# Minibinder variants against phosphoenolpyruvate--glycerone phosphotransferase

The target is phosphoenolpyruvate--glycerone phosphotransferase from Anaerococcus.

Target sequence: MINILIASHSKDLAKGLSDIIGQMTTDVRIEYSGGDDEGNLGSNFEEIFAKMNELAPEGLVVFFDMGSSMMNVETAYSMLDEDLKEKVLIAGSPLVESALEISLSINEETSLDDIKEKISSYKFNKLD

Starting binder sequence: SKNLTRAERKRRNQEAVVKNTQQDIAQIRRAFAAKGVTDKDEIDRIVGRYIEMFEREFKRYFG

Here is the predicted structure of the unmutated complex.
């Protein structure tokens, strides 16, 4: 079944979002990464890369916010072995809403292509 | 001084961001070494792209 990684500038944001999702489903493995090596705002490339390698074999969707977390997610993806790259989807959709909504839709029959279609439906302005 | 000016707070934030970026670049290079990748052109391409992304984000938030 497809796994989830939440990557954020803030450790508290990444953990909080993953905790909310974890309360809403027990079937999805969810991990998070946020903050730099010292726990300050920023990102940790080694942590993101390690979690991607660990979670990718079963299929993985990575949600991210911006800045250094985006840079590290994209770079970690580019450095994955080719067989793992085809099992990983980098989600550019709005972090909080899309991670919650998509995580609730995942089951044993869900493919990465299914999730890619859901991601394409998001817009940047919900008040329109 | 204990009471930072606006300019001093901006400088501290810029220094923290640069430090985090330098740490991540070192981690990227360490990951290549752990994978046994020795192709300097490939390593420089990935690190170069990372630095370009950083410069764009840095200008967006501090420039």
């Amino acid at each position: 079944m497809i796994n989830i990684l939440i990557a954020s500038h803030s450790k508290d944001l990444a953990k909080g979002l993953s905790d909310i999702i974890g309360q809403m489903t027990t079937d999805v493995r969810i991990e998070y990464s946020g903050g730099d090596d010292e726990g300050n705002l920023g990102s940790n490339f080694e942590e993101i890369f390690a979690k991607m390698n660990e979670l990718a074999p079963e299929g993985l969707v990575v949600f991210f916010d911006m800045g250094s977390s985006m840079m590290n997610v994209e770079t970690a993806y580019s450095m994955l072995d080719e067989d793992l790259k085809e099992k990983v989807l980098i989600a550019g959709s709005p972090l909080v809403e899309s991670a919650l909504e998509i995580s609730l839709s995942i089951n044993e029959e869900t493919s990465l292509d299914d999730i890619k279609e859901k991601i394409s439906s998001y817009k940047f302005n919900k008040l329109d | 001084s204990k009471n930072l000016t606006r300019a001093e707070r901006k400088r501290r934030n810029q220094e923290a961001v640069v430090k985090n970026t330098q740490q991540d670049i070192a981690q990227i290079r360490r990951a290549f070494a752990a994978k046994g990748v020795t192709d300097k052109d490939e390593i420089d391409r990935i690190v170069g792209r990372y630095i370009e992304m950083f410069e764009r984000e840095f200008k967006r938030y501090f420039g």

Nothing here is measured in a lab: every structure is a prediction, and each effect is judged from the computed interface.

1. Phe54Ala, in the binder's second helix, is predicted to strengthen binding relative to the starting design. The phenylalanine rests against target Met71, and alanine keeps that contact with only a methyl group, while binder Glu57 now reaches Met71 too. The ring may be bulkier than this spot comfortably allows. This mutant becomes the baseline, the best design so far, on which further substitutions are made.

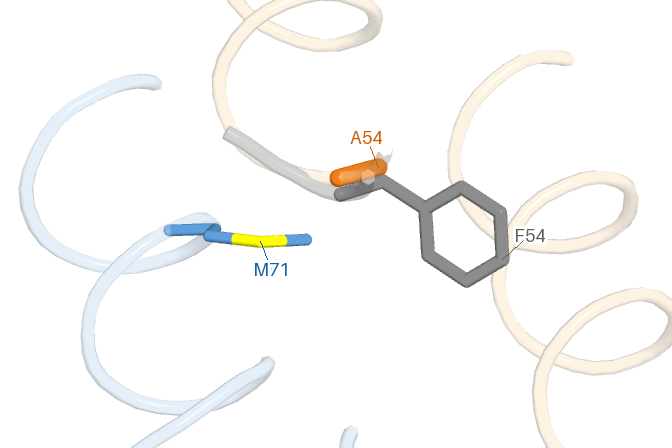
Phe54Ala beside target Met71, with the old side chain in gray, the new one in orange and the target in blue. Here and below, any dashes link polar atoms that lie close in one sampled model; the text follows the consensus of the predictions, so the two can differ.

2. Arg30Lys, in the binder's first helix, leaves computed binding about the same. Arginine forms a salt bridge with target Glu46, and so does lysine. A positive charge on a long, flexible side chain appears to serve here, whichever group carries it. The baseline keeps Arg30.

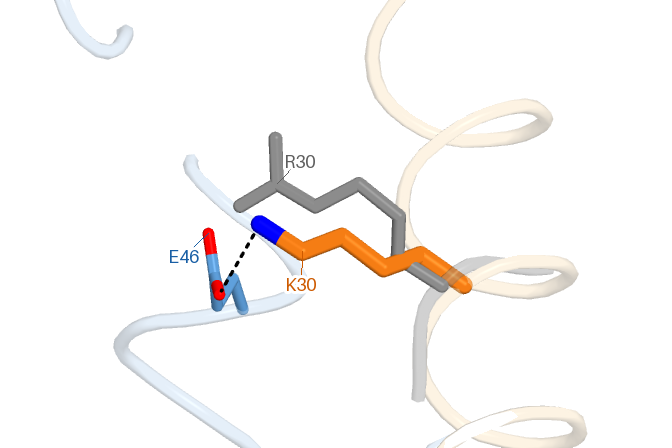
Arg30Lys, shown with target Glu46.

3. Gln23Ala is expected to hurt. The glutamine, on the first helix, only grazes Asp36 and Asp37 in a target loop, and alanine has no lasting contact with the target. A polar side chain may suit this acidic neighborhood better than a methyl group, but such marginal contacts do not really explain the loss. Gln23 stays.

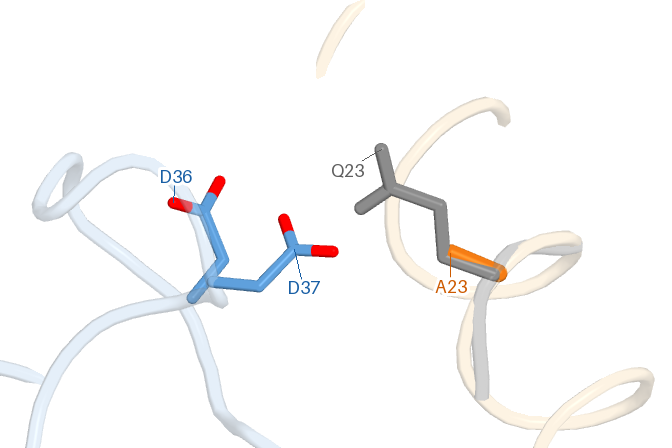
Gln23Ala near target Asp36 and Asp37.

4. Ile28Lys is strongly disfavored by the calculation. From the first helix, the isoleucine sits against target Phe45, Thr75 and Met79, a largely nonpolar patch. The mutant cannot be placed reliably on the target, so its contacts are unknown. A likely cause is the cost of burying a charged amine among side chains that cannot compensate it. The substitution is dropped.

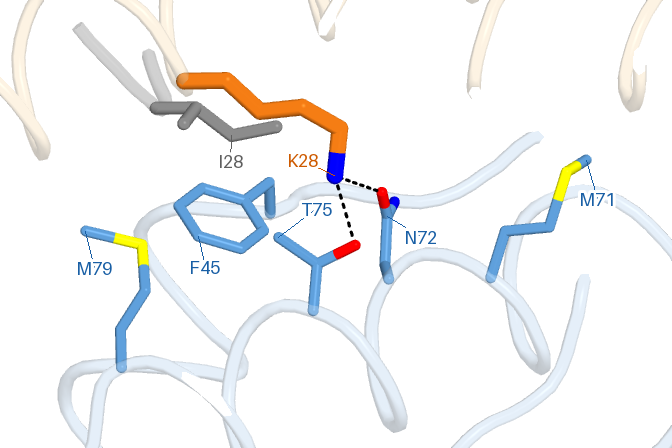
Ile28Lys with target Phe45, Met71, Asn72, Thr75 and Met79.

5. With Ile28Met, computed binding goes down. Methionine still meets target Phe45 and Thr75 but lacks the isoleucine's contact with Met79, and binder Tyr50 no longer lies against target Asn72. Nonpolar character alone seems insufficient at this position, where the compact, branched isoleucine probably fills the space better than a flexible, unbranched chain. Ile28 is retained.

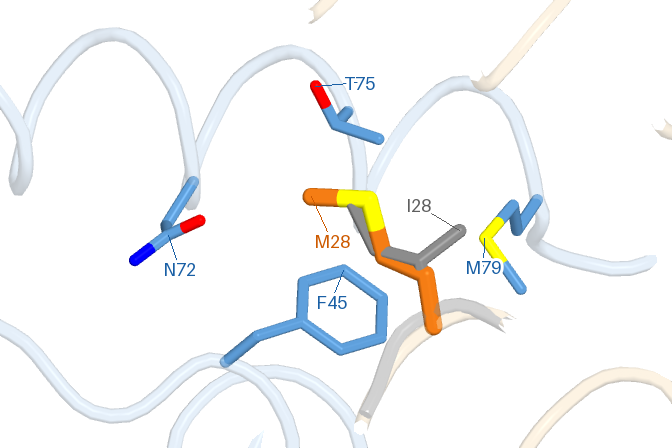
Ile28Met among target Phe45, Asn72, Thr75 and Met79.

6. Glu57Ser makes little difference to predicted binding. The second-helix glutamate leans on target Met71, whereas the shorter serine only brushes Gly67 and Met71. Elsewhere, binder Asn20 picks up a contact with target Gly42. Either these changes offset each other or the glutamate contributes little to begin with. The baseline is unchanged.

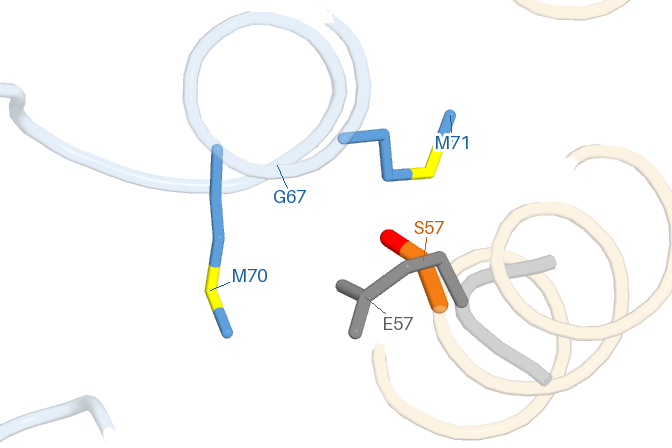
Glu57Ser alongside target Gly67, Met70 and Met71.

7. Asp24Asn is predicted to strengthen binding greatly. The first-helix aspartate lies against target Phe45 and hydrogen bonds to the Phe45 backbone and to Asn72. Asparagine keeps all of this and adds a hydrogen bond to the backbone of target Ser43. Binder Asn20 also gains contact with target Gly42, while binder Glu57 loses its hold on target Met71. An amide can donate a hydrogen bond to a backbone carbonyl, which a charged carboxylate cannot, and it is easier to remove from water. Both properties plausibly contribute. Asn24 joins Ala54 in the baseline.

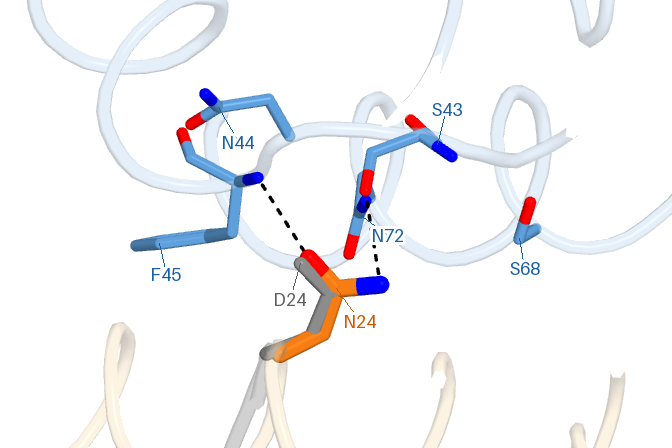
Asp24Asn with target Ser43, Asn44, Phe45, Ser68 and Asn72.

8. Lys35Arg is neutral in the calculation. The lysine, on the first helix, lies along target Phe49, hydrogen bonds to the backbone of Met79 and forms a salt bridge with Asp81. Arginine preserves the Phe49 contact and the salt bridge but not the backbone bond, which suggests that reach and positive charge matter more than that bond does. Lys35 remains.

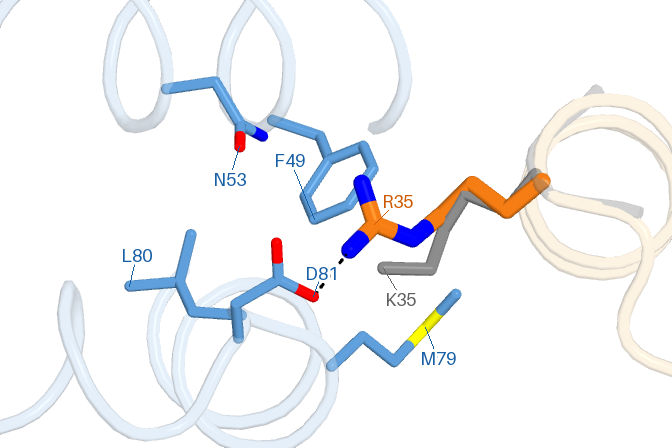
Lys35Arg and target residues including Phe49, Met79 and Asp81.

9. The Ala54Pro mutant is expected to be a much weaker binder. Alanine touches target Met71, but proline makes no consistent contact, and binder Ile28 and Ile46 both come away from target Met79. Proline lacks the backbone NH that a helix needs for its internal hydrogen bonds. Losses so far along the chain suggest that it distorts the second helix and shifts how the binder sits. The baseline keeps Ala54.

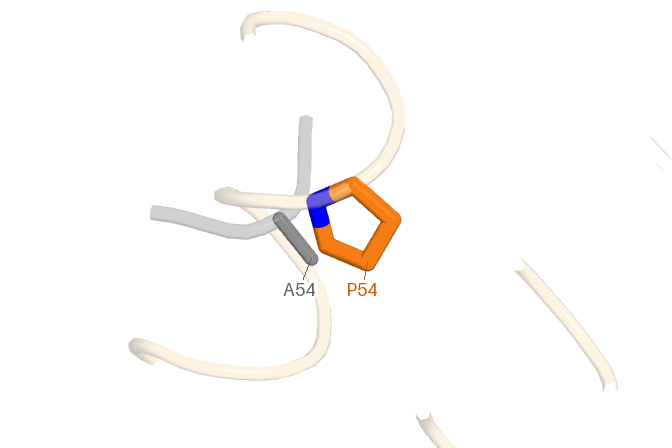
Ala54Pro, with the previous binder laid onto the new pose and no target residue near enough to draw.

10. Lys35Phe/Tyr50Leu sends computed binding sharply down. In the baseline, binder Lys35 engages target Phe49, Met79 and Asp81, while Tyr50 on the second helix covers target Met71, Asn72 and Thr75 and hydrogen bonds to Asn72. The mutant yields no trustworthy bound arrangement. Neither new side chain can form a salt bridge or a conventional hydrogen bond, which may account for the result, though the effect cannot be divided between them. Neither is kept.

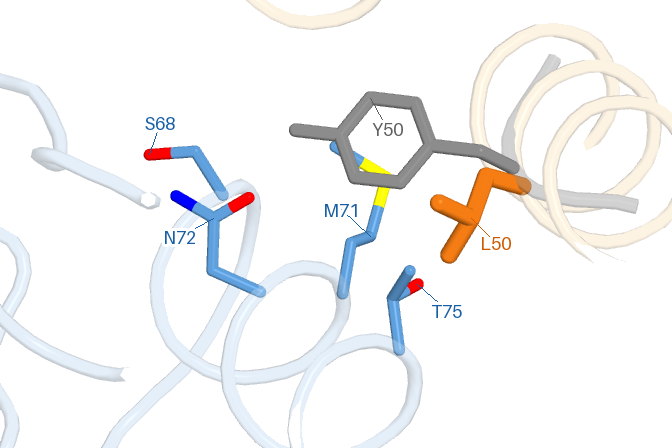
Tyr50Leu, with the mutant laid onto the earlier design's pose, beside target Ser68, Met71, Asn72 and Thr75.

11. Asn24Arg is predicted to weaken binding severely. The asparagine fits closely against target Phe45, bonding to the Ser43 and Phe45 backbone and to Asn72. With arginine, the prediction does not settle on a dependable complex. Arginine can also donate hydrogen bonds, so the trouble probably lies in its length and charge, at a site that seems to suit a small neutral amide. Asn24 stays.

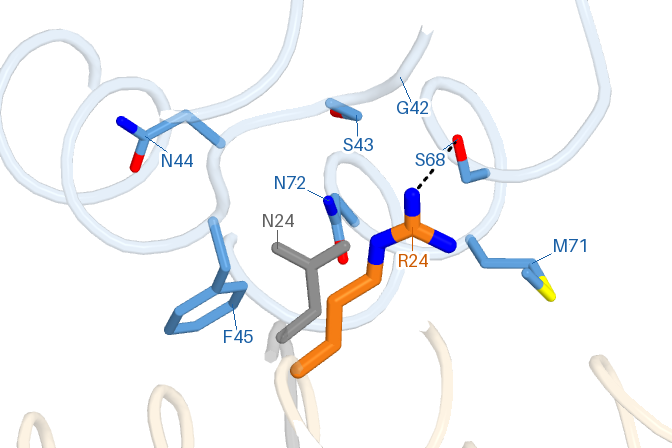
Asn24Arg amid target residues including Ser43, Phe45, Ser68 and Asn72.

12. Met53Trp is expected neither to help nor to hurt. The second-helix methionine contacts target Met71, and tryptophan spreads across Met70, Met71 and Glu74. At the same time, binder Ile46 loses contact with target Met79. The wider footprint brings no net gain, perhaps because that loss cancels it. Met53 is retained.

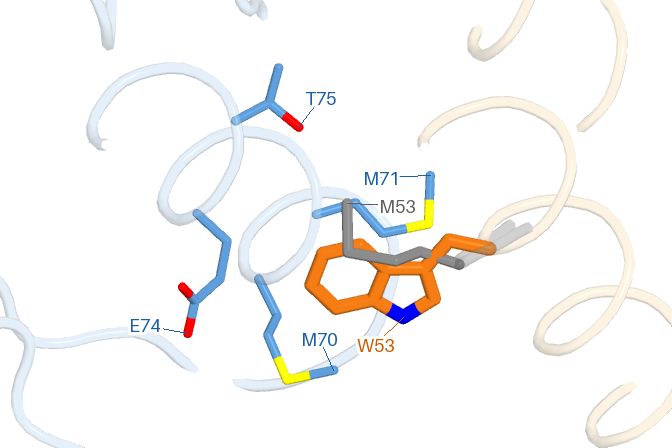
Met53Trp next to target Met70, Met71, Glu74 and Thr75.

13. With Met53Leu, computed binding holds roughly steady. Leucine takes over the contact with target Met71, and binder Ile46 again parts from target Met79. Methionine, tryptophan and leucine all fare alike, so this position appears to accept nonpolar side chains of quite different shapes. The baseline does not change.

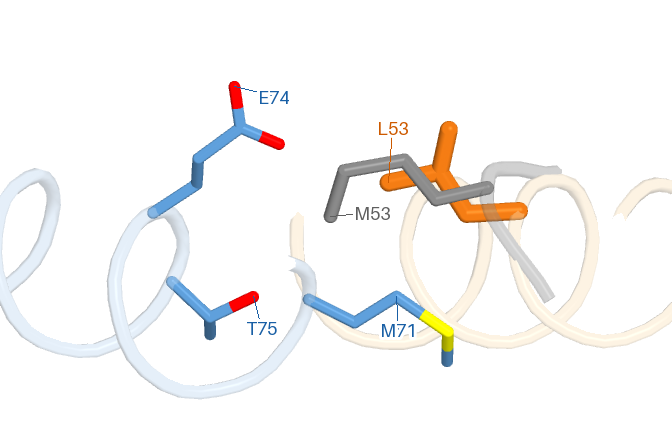
Met53Leu with target Met71, Glu74 and Thr75.

14. The calculation disfavors Ala31Leu/Tyr50Arg. On the first helix, alanine touches target Phe49, and leucine extends to Phe45 and Met79 as well. Arginine keeps the tyrosine's contact with target Met71 and a hydrogen bond to Asn72, but not its close fit against Asn72 and Thr75. Binder Glu57 regains target Met71, while binder Lys35 loses both target Phe49 and its bond to the Met79 backbone. Leucine may crowd Lys35, a helical turn away, or arginine may be a poor stand-in for the ring; this mutant cannot tell these apart. Both substitutions are set aside.

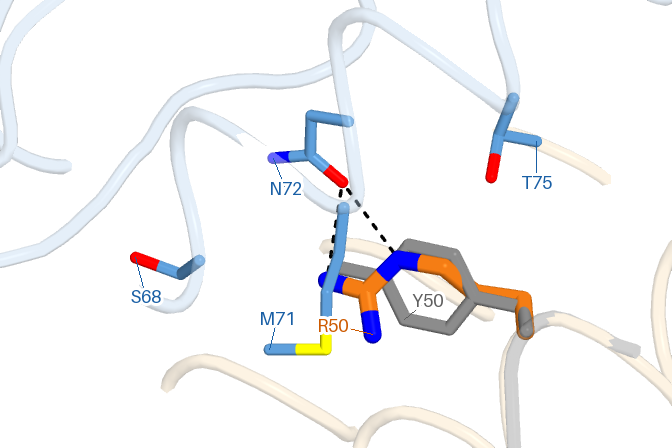
Tyr50Arg, shown with target Ser68, Met71, Asn72 and Thr75.

15. The Gln27Gly/Ile46Thr mutant is expected to be a stronger binder. The first-helix glutamine hydrogen bonds to target Asp37 and to the backbone of Phe45 and Glu46, and also rests against those last residues, which glycine merely skims. On the second helix, threonine keeps the isoleucine's contact with target Met79. Binder Arg30 now lies against target Glu46 and binder Glu57 against target Met71, while binder Asn24 loses its hydrogen bond to target Asn72. With hydrogen bonds lost, the contacts do not readily explain the gain. Smaller side chains may let the helices settle differently, but neither substitution can be credited alone. Both enter the baseline.

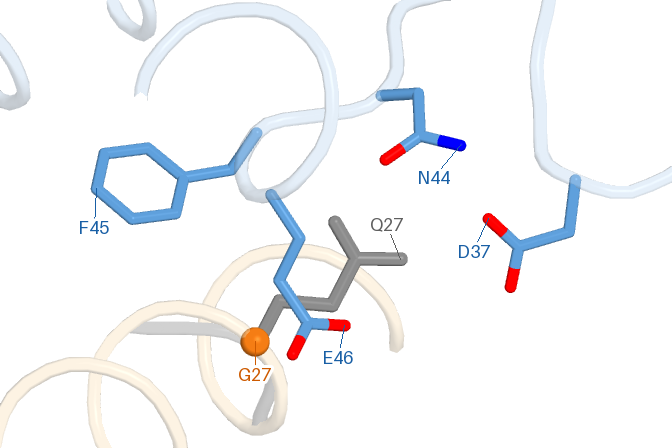
Gln27Gly near target Asp37, Asn44, Phe45 and Glu46.

16. Tyr61Met has no appreciable effect on predicted binding. The tyrosine, near the end of the second helix, touches Met66 in a target loop, whereas methionine finds no stable partner. This contact therefore seems to be peripheral and to add little. The baseline keeps Tyr61.

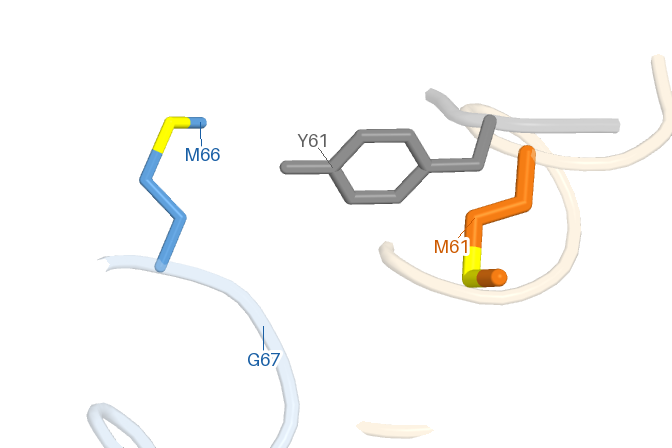
Tyr61Met beside target Met66 and Gly67.

17. Tyr50Thr is predicted to weaken binding. Threonine still meets target Met71 and forms a hydrogen bond to Thr75, but it gives up the tyrosine's snug contact with Asn72 and Thr75 and its hydrogen bond to Asn72. Binder Asn24 recovers its own bond to target Asn72, and binder Glu57 loses target Met71. The new polar contacts apparently do not make up for the broad surface and reach of the tyrosine. Tyr50 stays.

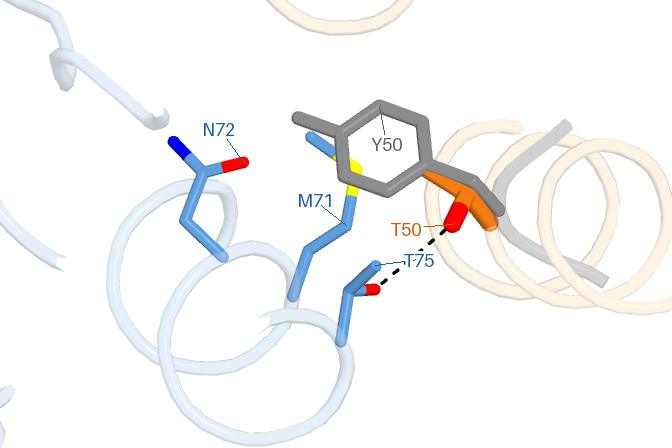
Tyr50Thr with target Met71, Asn72 and Thr75.

The best design of the series is mutant 15, which carries Asp24Asn/Gln27Gly/Ile46Thr/Phe54Ala and is expected to be a much stronger binder than the starting design.

Final binder sequence: SKNLTRAERKRRNQEAVVKNTQQNIAGIRRAFAAKGVTDKDEIDRTVGRYIEMAEREFKRYFG

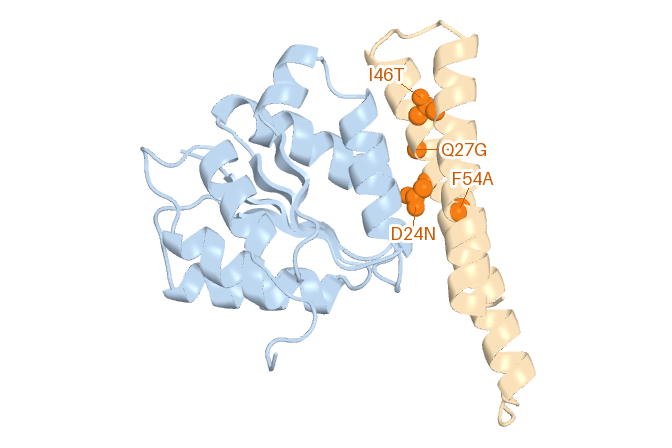
The whole final complex, with the target in pale blue, the binder in pale orange and the side chains that differ from the start as orange spheres.

Against this target, the predictions favor a pair of helices that covers the largely nonpolar surface of target Phe45, Phe49, Met71, Thr75 and Met79 while hydrogen bonding to the backbone at Ser43 and Phe45. The clearest preference is for a small neutral amide at binder position 24, where asparagine does far better than either aspartate or arginine. Position 28 favors the branched, nonpolar isoleucine. Position 50 favors tyrosine, which combines a broad ring with a hydrogen bond to target Asn72, although only the threonine mutant tests this in isolation.

Small residues are favored in places: alanine over phenylalanine at binder position 54, and Gly27 with Thr46 as a pair. At binder positions 30 and 35, lysine and arginine pair about equally well with target Glu46 and Asp81, respectively. Glutamine is preferred to alanine at position 23 for unclear reasons, while positions 53, 57 and 61 tolerate the substitutions tried.

The predictions argue most strongly against a long, charged side chain at binder position 24 or 28, a proline within the helix at 54, and replacing Lys35 and Tyr50 together with nonpolar residues. They also give no reason to add bulk just to touch more of the target, since side chains that fit the available space appear to count for more.